# An antibody Fv against an F420-dependent oxidoreductase

Let's begin with the surface the antibody covers: a helical stretch running into a loop, with neighbouring strands and loops that mix hydrophobic side chains and polar groups. It belongs to a TIGR03667 family PPOX class F420-dependent oxidoreductase from Actinomycetes.

Here is the target: MTFEMTDQVLRRLTDDTLVWLTTVTPSGRPAPRLVWFMWLDGASDPSQDAARLAPSRSACLIYSQPGAAKLRHIAVNDRVTLNFNSNELGGDAIVLAGRAELVPDAPSAAEVPGLLAKYAEMLAAIGMTAEHFTGTYTVAMRVIPDHAWTVSA

And here is our starting Fv: VH: QVQLQQSGPRLVRPSQTLSLTCAISGDSIDSVFYGWSWIRQSPSRGLEWLGRTLPALDGFNDYAVSVKSRITVNPDTSRNQFTLQLNSVTPEDTALYYCARRRIFDRTFGLDYWGQGTLVTVSS VL: QSALTQPASVSGSPGQSITISCTGTSSDIGGSDYVSWYQQHPDKAPKVLLYDVSTRASGVSSRFSGSKSGNTASLTISGLQAEDQADYHCSSFVPNVGFVFGGGTKLTVL

Backbone model:
């Protein structure tokens, strides 16, 4: 762990499905978008796939379509932020800074324990089956945080 | 007030590309709460959904099987609009074309705002 | 051919109740509650009346109600009024397929 994990940060990483990922375009412009993610604690999950996805470092796992712009951005500049929405009064705000990278030889999203269960409600809301998601979102990336800014709840 | 304003040609020759635009006011095309669809209506087939674009999952498009090989729906966030391109049209593509909005996170599957419609004729 | 079957026309007198059926299969109507109904007056875009089988869209009169049994959804219009004369379309949303529509029903108010 390269930054101090507080209970607040761990709660949001565990409970939230949505986060704002900001990448930097080739021209230097910040480009935010909402992504779905899953936090992997590489030190505590003994499964073969979890160890491969985040072997000795905890990370936010994100599955993407092969042609997505964020993949092209991180190939040029791997510096990113993850921003969590605050509550209505601006509390419980979290910003993580870190580096993004592709996960080599990643498993299908269907083979990541708990991922489809975490996404189930949102998949239903957009009218996408799990099979369509796993067949379309075939590229895994991970964000390894190294700094955090927080506002308490 | 949300409004969807359509524009595009009313006559297209066979084998050419049909291109229509839907401009959105009172809302944002990249709002994660909505999806944006094209629907057409003809006497022989009634209402027929063609495809959609959603901002979810870093942009997602979904197309009806009947047109999947010929259709593209493109969002344009800088102009707050989205387009329909239908390649290789035939007279069977003659129809009244609509754009429409769907709300996503309340899991309703109703198209709650529609554009005014554009009648497109495909003929020589 | 439409994926969902509706009667081509239906008629009623002012003040009466009428019901329009929409029949599909276990893959659409029978498989979920993603059923919507639309009203379309001549030369106008469709307007959503109901979604989720029976939930009225904002501003829609309580005279419009919906139900589903097996593979058939129904739209009921009570207290029929002249302005109800229009075409009515049902739809179902099917994941990986999209929206599927009925052929439409022309309601005539006598």
């Amino acid at each position: 762990m390269t930054f101090e994990m507080t209970d607040q940060v761990l709660r949001r990483l565990t409970d939230d499905t949505l986060v704002w990922l900001t990448t930097v375009t080739p021209s230097g412009r910040p480009a935010p978008r909402l992504v779905w993610f899953m936090w992997l604690d590489g030190a505590s999950d003994p499964s073969q796939d979890a160890a491969r996805l985040a072997p000795s470092r905890s990370a936010c796992l994100i599955y993407s379509q092969p042609g997505a712009a964020k993949l092209r951005h991180i190939a040029v500049n791997d510096r990113v932020t993850l921003n969590f929405n605050s509550n209505e009064l601006g509390g419980d705000a979290i910003v993580l800074a870190g580096r993004a990278e592709l996960v080599p030889d990643a498993p299908s999203a269907a083979e990541v324990p708990g991922l489809l269960a975490k996404y189930a409600e949102m998949l239903a809301a957009i009218g996408m089956t799990a099979e369509h998601f796993t067949g379309t979102y075939t590229v895994a990336m991970r964000v390894i945080p190294d700094h955090a800014w927080t506002v308490s709840a | 007030q949300v409004q969807l304003q359509q524009s595009g040609p009313r006559l297209v020759r066979p084998s050419q590309t049909l291109s229509l635009t839907c401009a959105i006011s009172g809302d944002s095309i990249d709002s994660v709460f909505y999806g944006w669809s094209w629907i057409r209506q003809s006497p022989s087939r009634g209402l027929e959904w063609l495809g959609r674009t959603l901002p979810a999952l870093d942009g997602f498009n979904d197309y009806a099987v009947s047109v999947k090989s010929r259709i593209t729906v493109n969002p344009d966030t800088s102009r707050n609009q989205f387009t329909l391109q239908l390649n290789s049209v035939t007279p069977e593509d003659t129809a009244l074309y609509y754009c429409a909005r769907r709300r996503i996170f309340d899991r309703t599957f109703g198209l709650d705002y529609w554009g005014q419609g554009t009648l497109v004729t495909v003929s020589s | 051919q439409s994926a969902l079957t509706q009667p081509a026309s239906v008629s009623g007198s002012p003040g009466q109740s009428i019901t329009i059926s929409c029949t599909g299969t276990s893959s659409d109507i029978g498989g979920s509650d993603y059923v919507s109904w639309y009203q379309q007056h001549p030369d106008k875009a469709p307007k959503v009346l109901l979604y989720d089988v029976s939930t009225r869209a904002s501003g829609v009169s309580s005279r419009f109600s919906g139900s589903k049994s097996g593979n058939t959804a129904s739209l009921t219009i009570s207290g029929l009024q002249a302005e109800d004369q229009a075409d009515y379309h049902c739809s179902s949303f099917v994941p990986n397929v999209g929206f599927v529509f009925g052929g439409g029903t022309k309601l005539t108010v006598l």

Every structure and binding effect is a computed prediction, with no experiment behind it. Antibody residues are labelled heavy or light and numbered sequentially along each chain; all others are the target's. A script makes each candidate by changing the incumbent, the best design so far.

## Heavy Phe60Asp and Phe109Trp

We start with heavy Phe60Asp in CDR-H2 and heavy Phe109Trp in CDR-H3, and predicted binding is sharply reduced. The phenylalanines rest against Met128 and Gly127, respectively, but the candidate cannot be placed reliably. A charge beside methionine may be costly, or tryptophan may be too bulky.

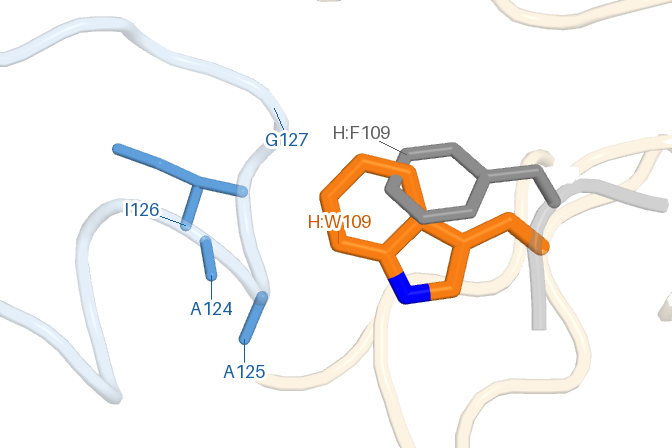
Heavy Phe109Trp is overlaid on the incumbent's pose, old side chain gray and new orange, with target residues Ala124 to Gly127 in blue. Each close-up shows one of several predicted models, with close polar atoms joined by dashes; the text follows the consensus of the predictions, so the two can differ.

## Heavy Leu57Ile

Heavy Leu57Ile, in CDR-H2, is predicted to be severely damaging. Leucine nestles against the aromatic Trp36, Phe133 and Tyr137; with isoleucine, no dependable complex emerges. These side chains are the same size, so the likely issue is shape: isoleucine branches at the beta carbon, right beside the backbone.

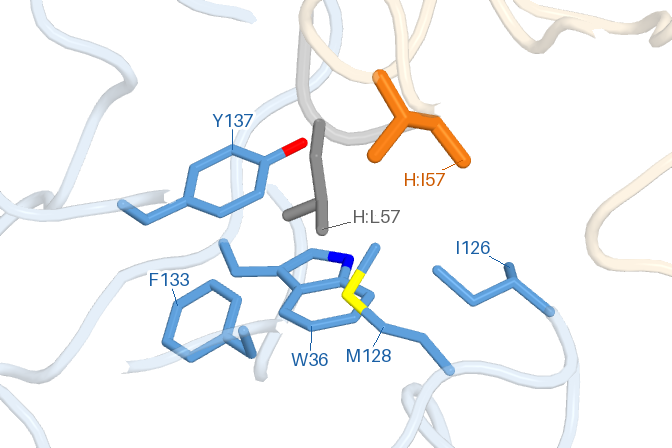
Heavy Leu57Ile appears with Trp36, Ile126, Met128, Phe133 and Tyr137.

## Heavy Phe60His, Ile104Leu and Phe109Val

Now combine heavy Phe60His in CDR-H2 with heavy Ile104Leu and Phe109Val in CDR-H3. This candidate is far inferior by the score. The original residues cover the stretch from Ala125 to Met128, and without them the binding position is uncertain. Disrupted hydrophobic packing is plausible, though we cannot blame any single change.

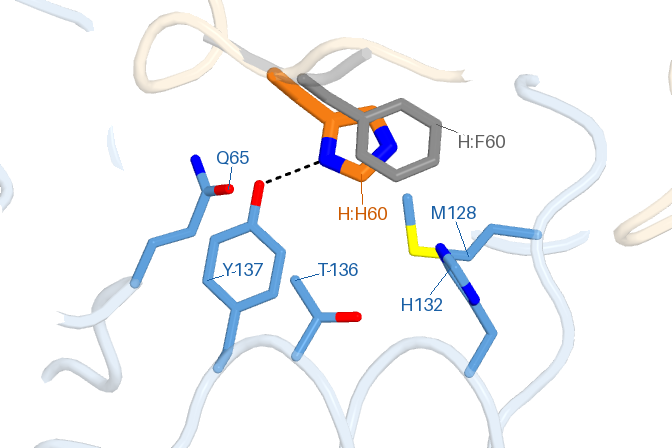
Heavy Phe60His is shown near Met128, His132, Thr136 and Tyr137.

## Light Asn96Asp

With light Asn96Asp in CDR-L3, predicted binding is improved, and we have a new incumbent. Asparagine already hydrogen-bonds to Thr129 and His132. Aspartate keeps those bonds, adds bonds to the backbone of Gly127 and Thr129, and now lies against His132 as well as Thr129. A carboxylate is a strong acceptor, which may help seat it against this target loop.

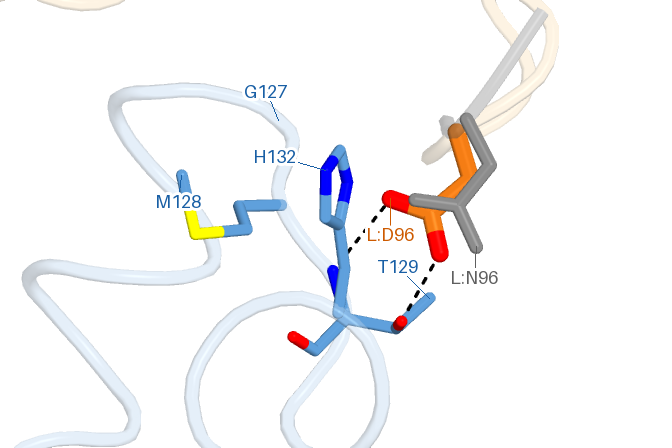
Light Asn96Asp appears beside Gly127, Met128, Thr129 and His132.

## Heavy Val32Tyr, Leu57Tyr and Phe60Tyr

Next come heavy Val32Tyr in CDR-H1 and heavy Leu57Tyr and Phe60Tyr in CDR-H2. The set is predicted to be advantageous, and we carry it forward.

At heavy 32, valine touches only Leu34, while tyrosine also reaches Leu18 and hydrogen-bonds to Trp36. Heavy Tyr57 trades leucine's aromatic neighbours for Ile126, keeping a backbone hydrogen bond to Tyr137. Heavy Tyr60 stays against Met128 and His132, adding contact with Thr136 and a hydrogen bond to His132.

The surroundings shift too. Heavy Asp58 takes over bonding to Gln65 from heavy 57 and 59, light Asp96 loses its bond to His132, and heavy Arg107 loses a salt bridge to Glu121. Rings tipped with hydroxyls seem to suit this partly polar surface, but the credit belongs to the group.

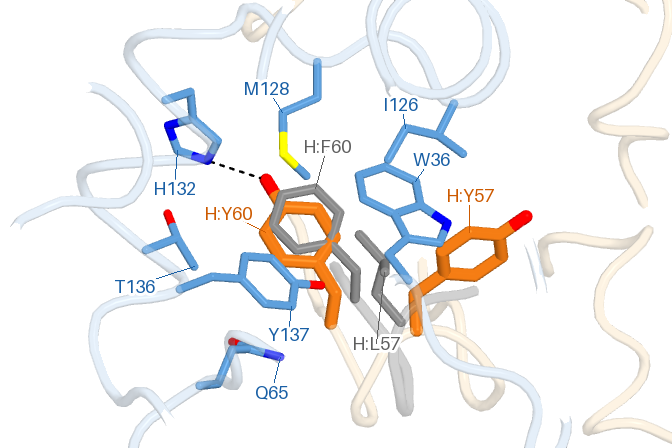
Heavy Leu57Tyr and Phe60Tyr are drawn with Trp36, Ile126, Met128, His132, Thr136 and Tyr137.

## Heavy Leu54Met and Asp58Thr

Staying in CDR-H2, take heavy Leu54Met with heavy Asp58Thr: predicted binding is greatly reduced. The leucine only grazes Ile126, whereas the aspartate contacts Ser64 and Tyr137, hydrogen-bonds to Gln65 and forms a salt bridge with Lys70. The candidate finds no convincing placement. Losing the charge is the natural suspect, although methionine may contribute.

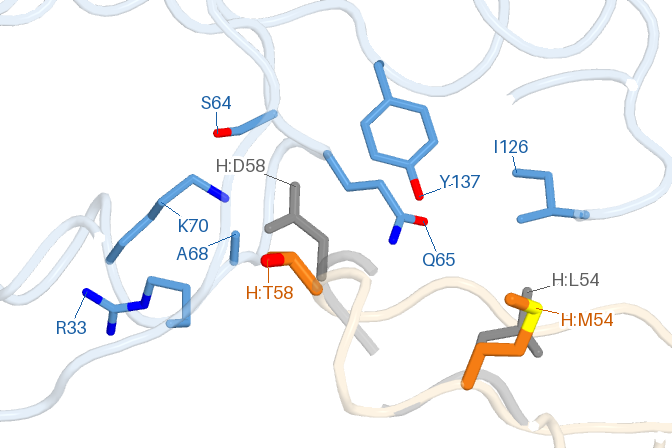
Heavy Asp58Thr and Leu54Met are overlaid on the incumbent's pose near Ser64, Gln65, Lys70, Ile126 and Tyr137.

## Heavy Tyr32Ile, Ile104Met and Arg107Lys

Heavy Tyr32Ile, together with heavy Ile104Met and Arg107Lys in CDR-H3, is predicted to be very damaging. Isoleucine at heavy 32 merely brushes Leu18 and Leu34 and loses the bond to Trp36. Methionine keeps Ile126 but gives up Ala125, and neither residue at heavy 107 holds a lasting contact. Thinner packing probably explains much of the loss.

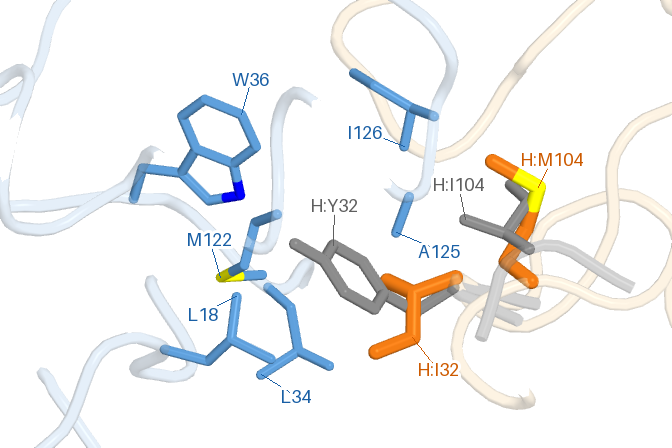
Heavy Tyr32Ile and Ile104Met appear with Leu18, Leu34, Trp36, Ala125 and Ile126.

## Light Asp33Asn

Light Asp33Asn, in CDR-L1, leaves predicted binding essentially unchanged, and the incumbent stays. Neither side chain engages the target consistently, so this charge appears to matter little.

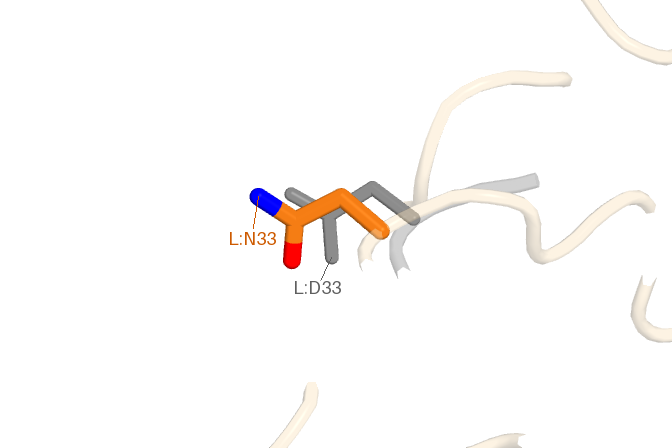
Light Asp33Asn is shown with no target residue close enough to draw.

## Heavy Tyr32Ile and Arg107Gly, light Ala57Pro

This candidate joins heavy Tyr32Ile and Arg107Gly to light Ala57Pro in CDR-L2. By the score, it is markedly inferior. Again isoleucine skims Leu18 and Leu34, with no bond to Trp36. The other positions make no stable contact before or after, though glycine and proline could alter loop shape. The repeated loss points toward heavy 32 without isolating it.

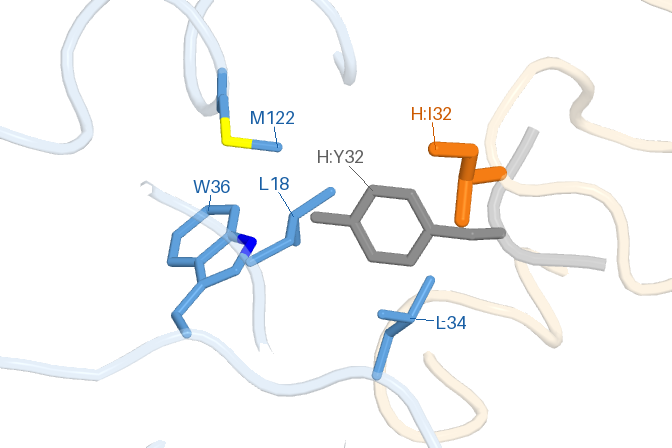
Heavy Tyr32Ile is drawn beside Leu18, Leu34, Trp36 and Met122.

## Heavy Tyr57Val

What about heavy Tyr57Val alone? Predicted binding is strongly reduced, and the contacts don't explain why. Valine retains the packing against Ile126 and the backbone bond to Tyr137, while heavy Leu54 and Arg107 even gain contacts. Recall the isoleucine here, though: both replacements are beta-branched, unlike leucine and tyrosine, and this part of CDR-H2 may accommodate that shape poorly.

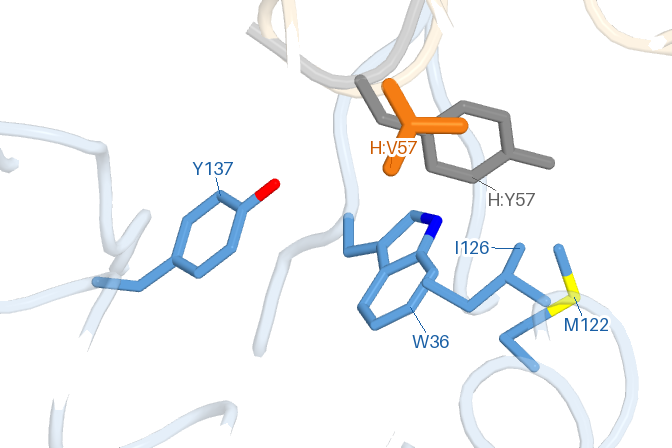
Heavy Tyr57Val appears with Trp36, Met122, Ile126 and Tyr137.

## Heavy Tyr32Asn, Arg52Phe and Asp58Thr

Consider heavy Tyr32Asn with heavy Arg52Phe and Asp58Thr in CDR-H2. The combination is predicted to be highly damaging. It removes the ring against Leu18 and Leu34, the arginine that bonds to the Ile126 backbone, and the charge facing Lys70. The modelled complex is unreliable, and any of these losses could be responsible.

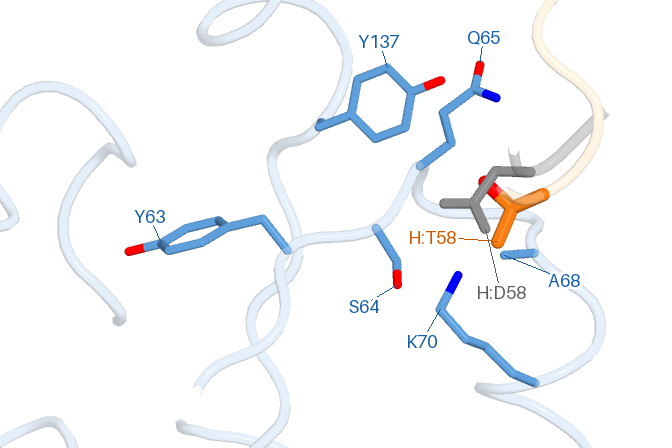
Heavy Asp58Thr is overlaid on the incumbent's pose beside Ser64, Gln65, Lys70 and Tyr137.

## Heavy Tyr32Phe and Arg52Trp

Pair heavy Tyr32Phe with heavy Arg52Trp, and the result is far inferior by the score. No clear binding position emerges. Phenylalanine lacks the hydroxyl for Trp36, and tryptophan is unlikely to reproduce arginine's flexible reach to the Ile126 backbone. We cannot separate the two effects.

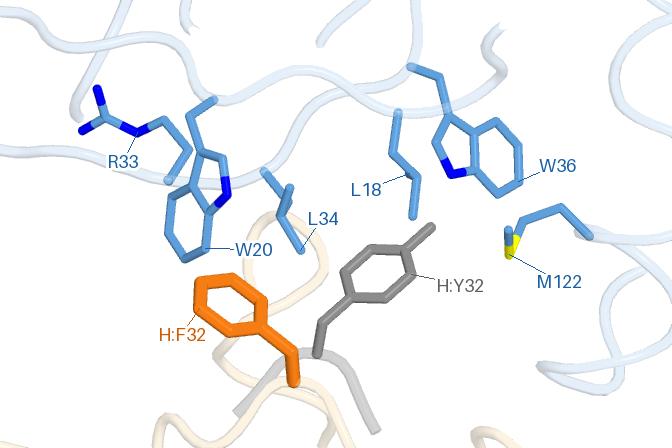
Heavy Tyr32Phe is shown among Leu18, Trp20, Leu34, Trp36 and Met122.

## Light Asp96Trp

Back in CDR-L3, light Asp96Trp leaves predicted binding greatly reduced. Aspartate hydrogen-bonds with Gly127 and Thr129, whereas the tryptophan candidate has no trustworthy placement. A bulky indole probably crowds this loop, and it cannot replace the carboxylate as an acceptor.

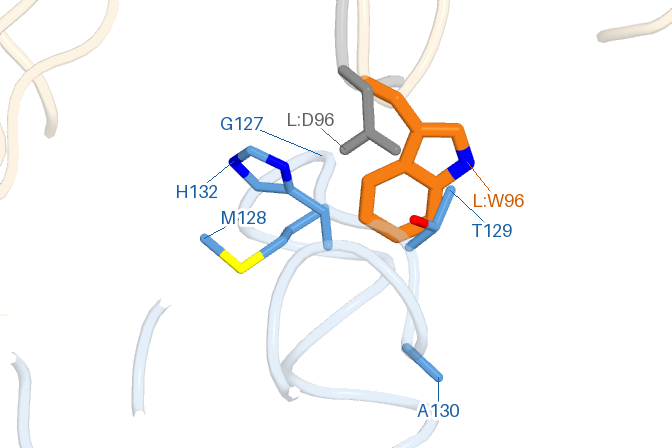
Light Asp96Trp is overlaid on the incumbent's pose near Gly127, Thr129 and His132.

## Heavy Phe105Glu and light Ser32Asn

Pair heavy Phe105Glu in CDR-H3 with light Ser32Asn in CDR-L1, and the result is superior by the score, so both are kept. Although heavy Phe105 touches Met122 in the starting design, neither position has a persistent contact in the incumbent or this candidate. Elsewhere, heavy Leu54 settles against Ile126. The effect may be indirect; the contacts don't really explain it.

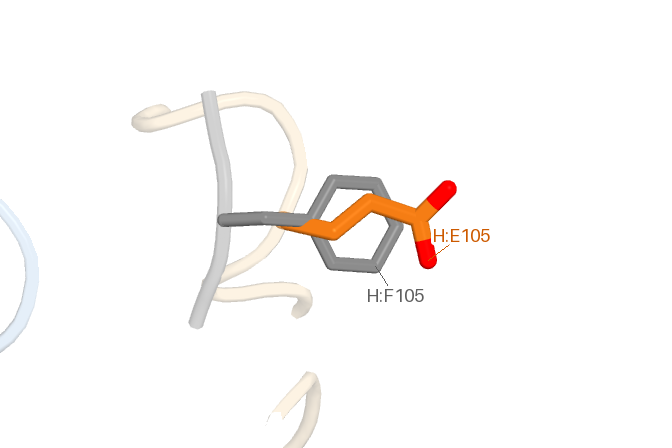
Heavy Phe105Glu is shown with no target residue near enough to include.

## What this target wants

That candidate is our best overall, far superior to the start by the score, with a confidently predicted interface. It carries heavy Val32Tyr, Leu57Tyr, Phe60Tyr and Phe105Glu, plus light Ser32Asn and Asn96Asp.

Here is its sequence: VH: QVQLQQSGPRLVRPSQTLSLTCAISGDSIDSYFYGWSWIRQSPSRGLEWLGRTLPAYDGYNDYAVSVKSRITVNPDTSRNQFTLQLNSVTPEDTALYYCARRRIEDRTFGLDYWGQGTLVTVSS VL: QSALTQPASVSGSPGQSITISCTGTSSDIGGNDYVSWYQQHPDKAPKVLLYDVSTRASGVSSRFSGSKSGNTASLTISGLQAEDQADYHCSSFVPDVGFVFGGGTKLTVL

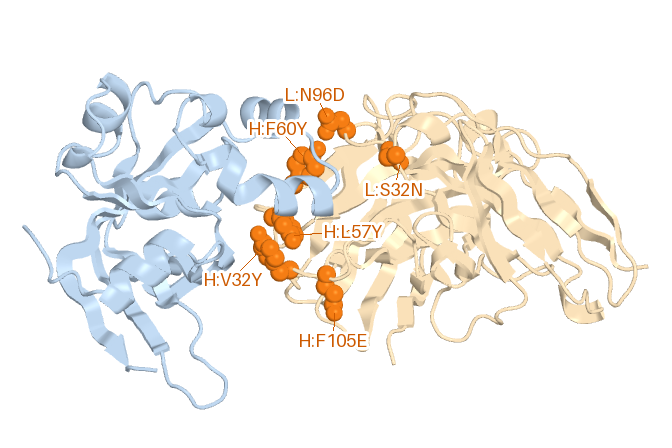
The whole complex shows the target in pale blue, the Fv in pale orange and the changed side chains as orange spheres.

The predictions favor hydrogen bonds to the target backbone from Ala125 to Thr129, supplied by heavy Arg52, heavy Arg102 and a small acceptor, aspartate, at light 96. Heavy Leu54, Ile104 and Phe109 and light Phe93 provide hydrophobic packing alongside.

They also favor the tyrosines as a set: heavy 32 at Leu18, Leu34 and Trp36, heavy 57 at Trp36 and Ile126, and heavy 60 at Met128 and His132. Acidic heavy Asp58 pairs with Lys70, while the salt bridge from heavy Arg107 to Glu121 comes and goes.

The clearest things to avoid are beta-branching at heavy 57 and a bulky aromatic at light 96. Replacing heavy Tyr32, Arg52, Asp58, Ile104 or Phe109 also looks risky, though those predictions come only from combined changes.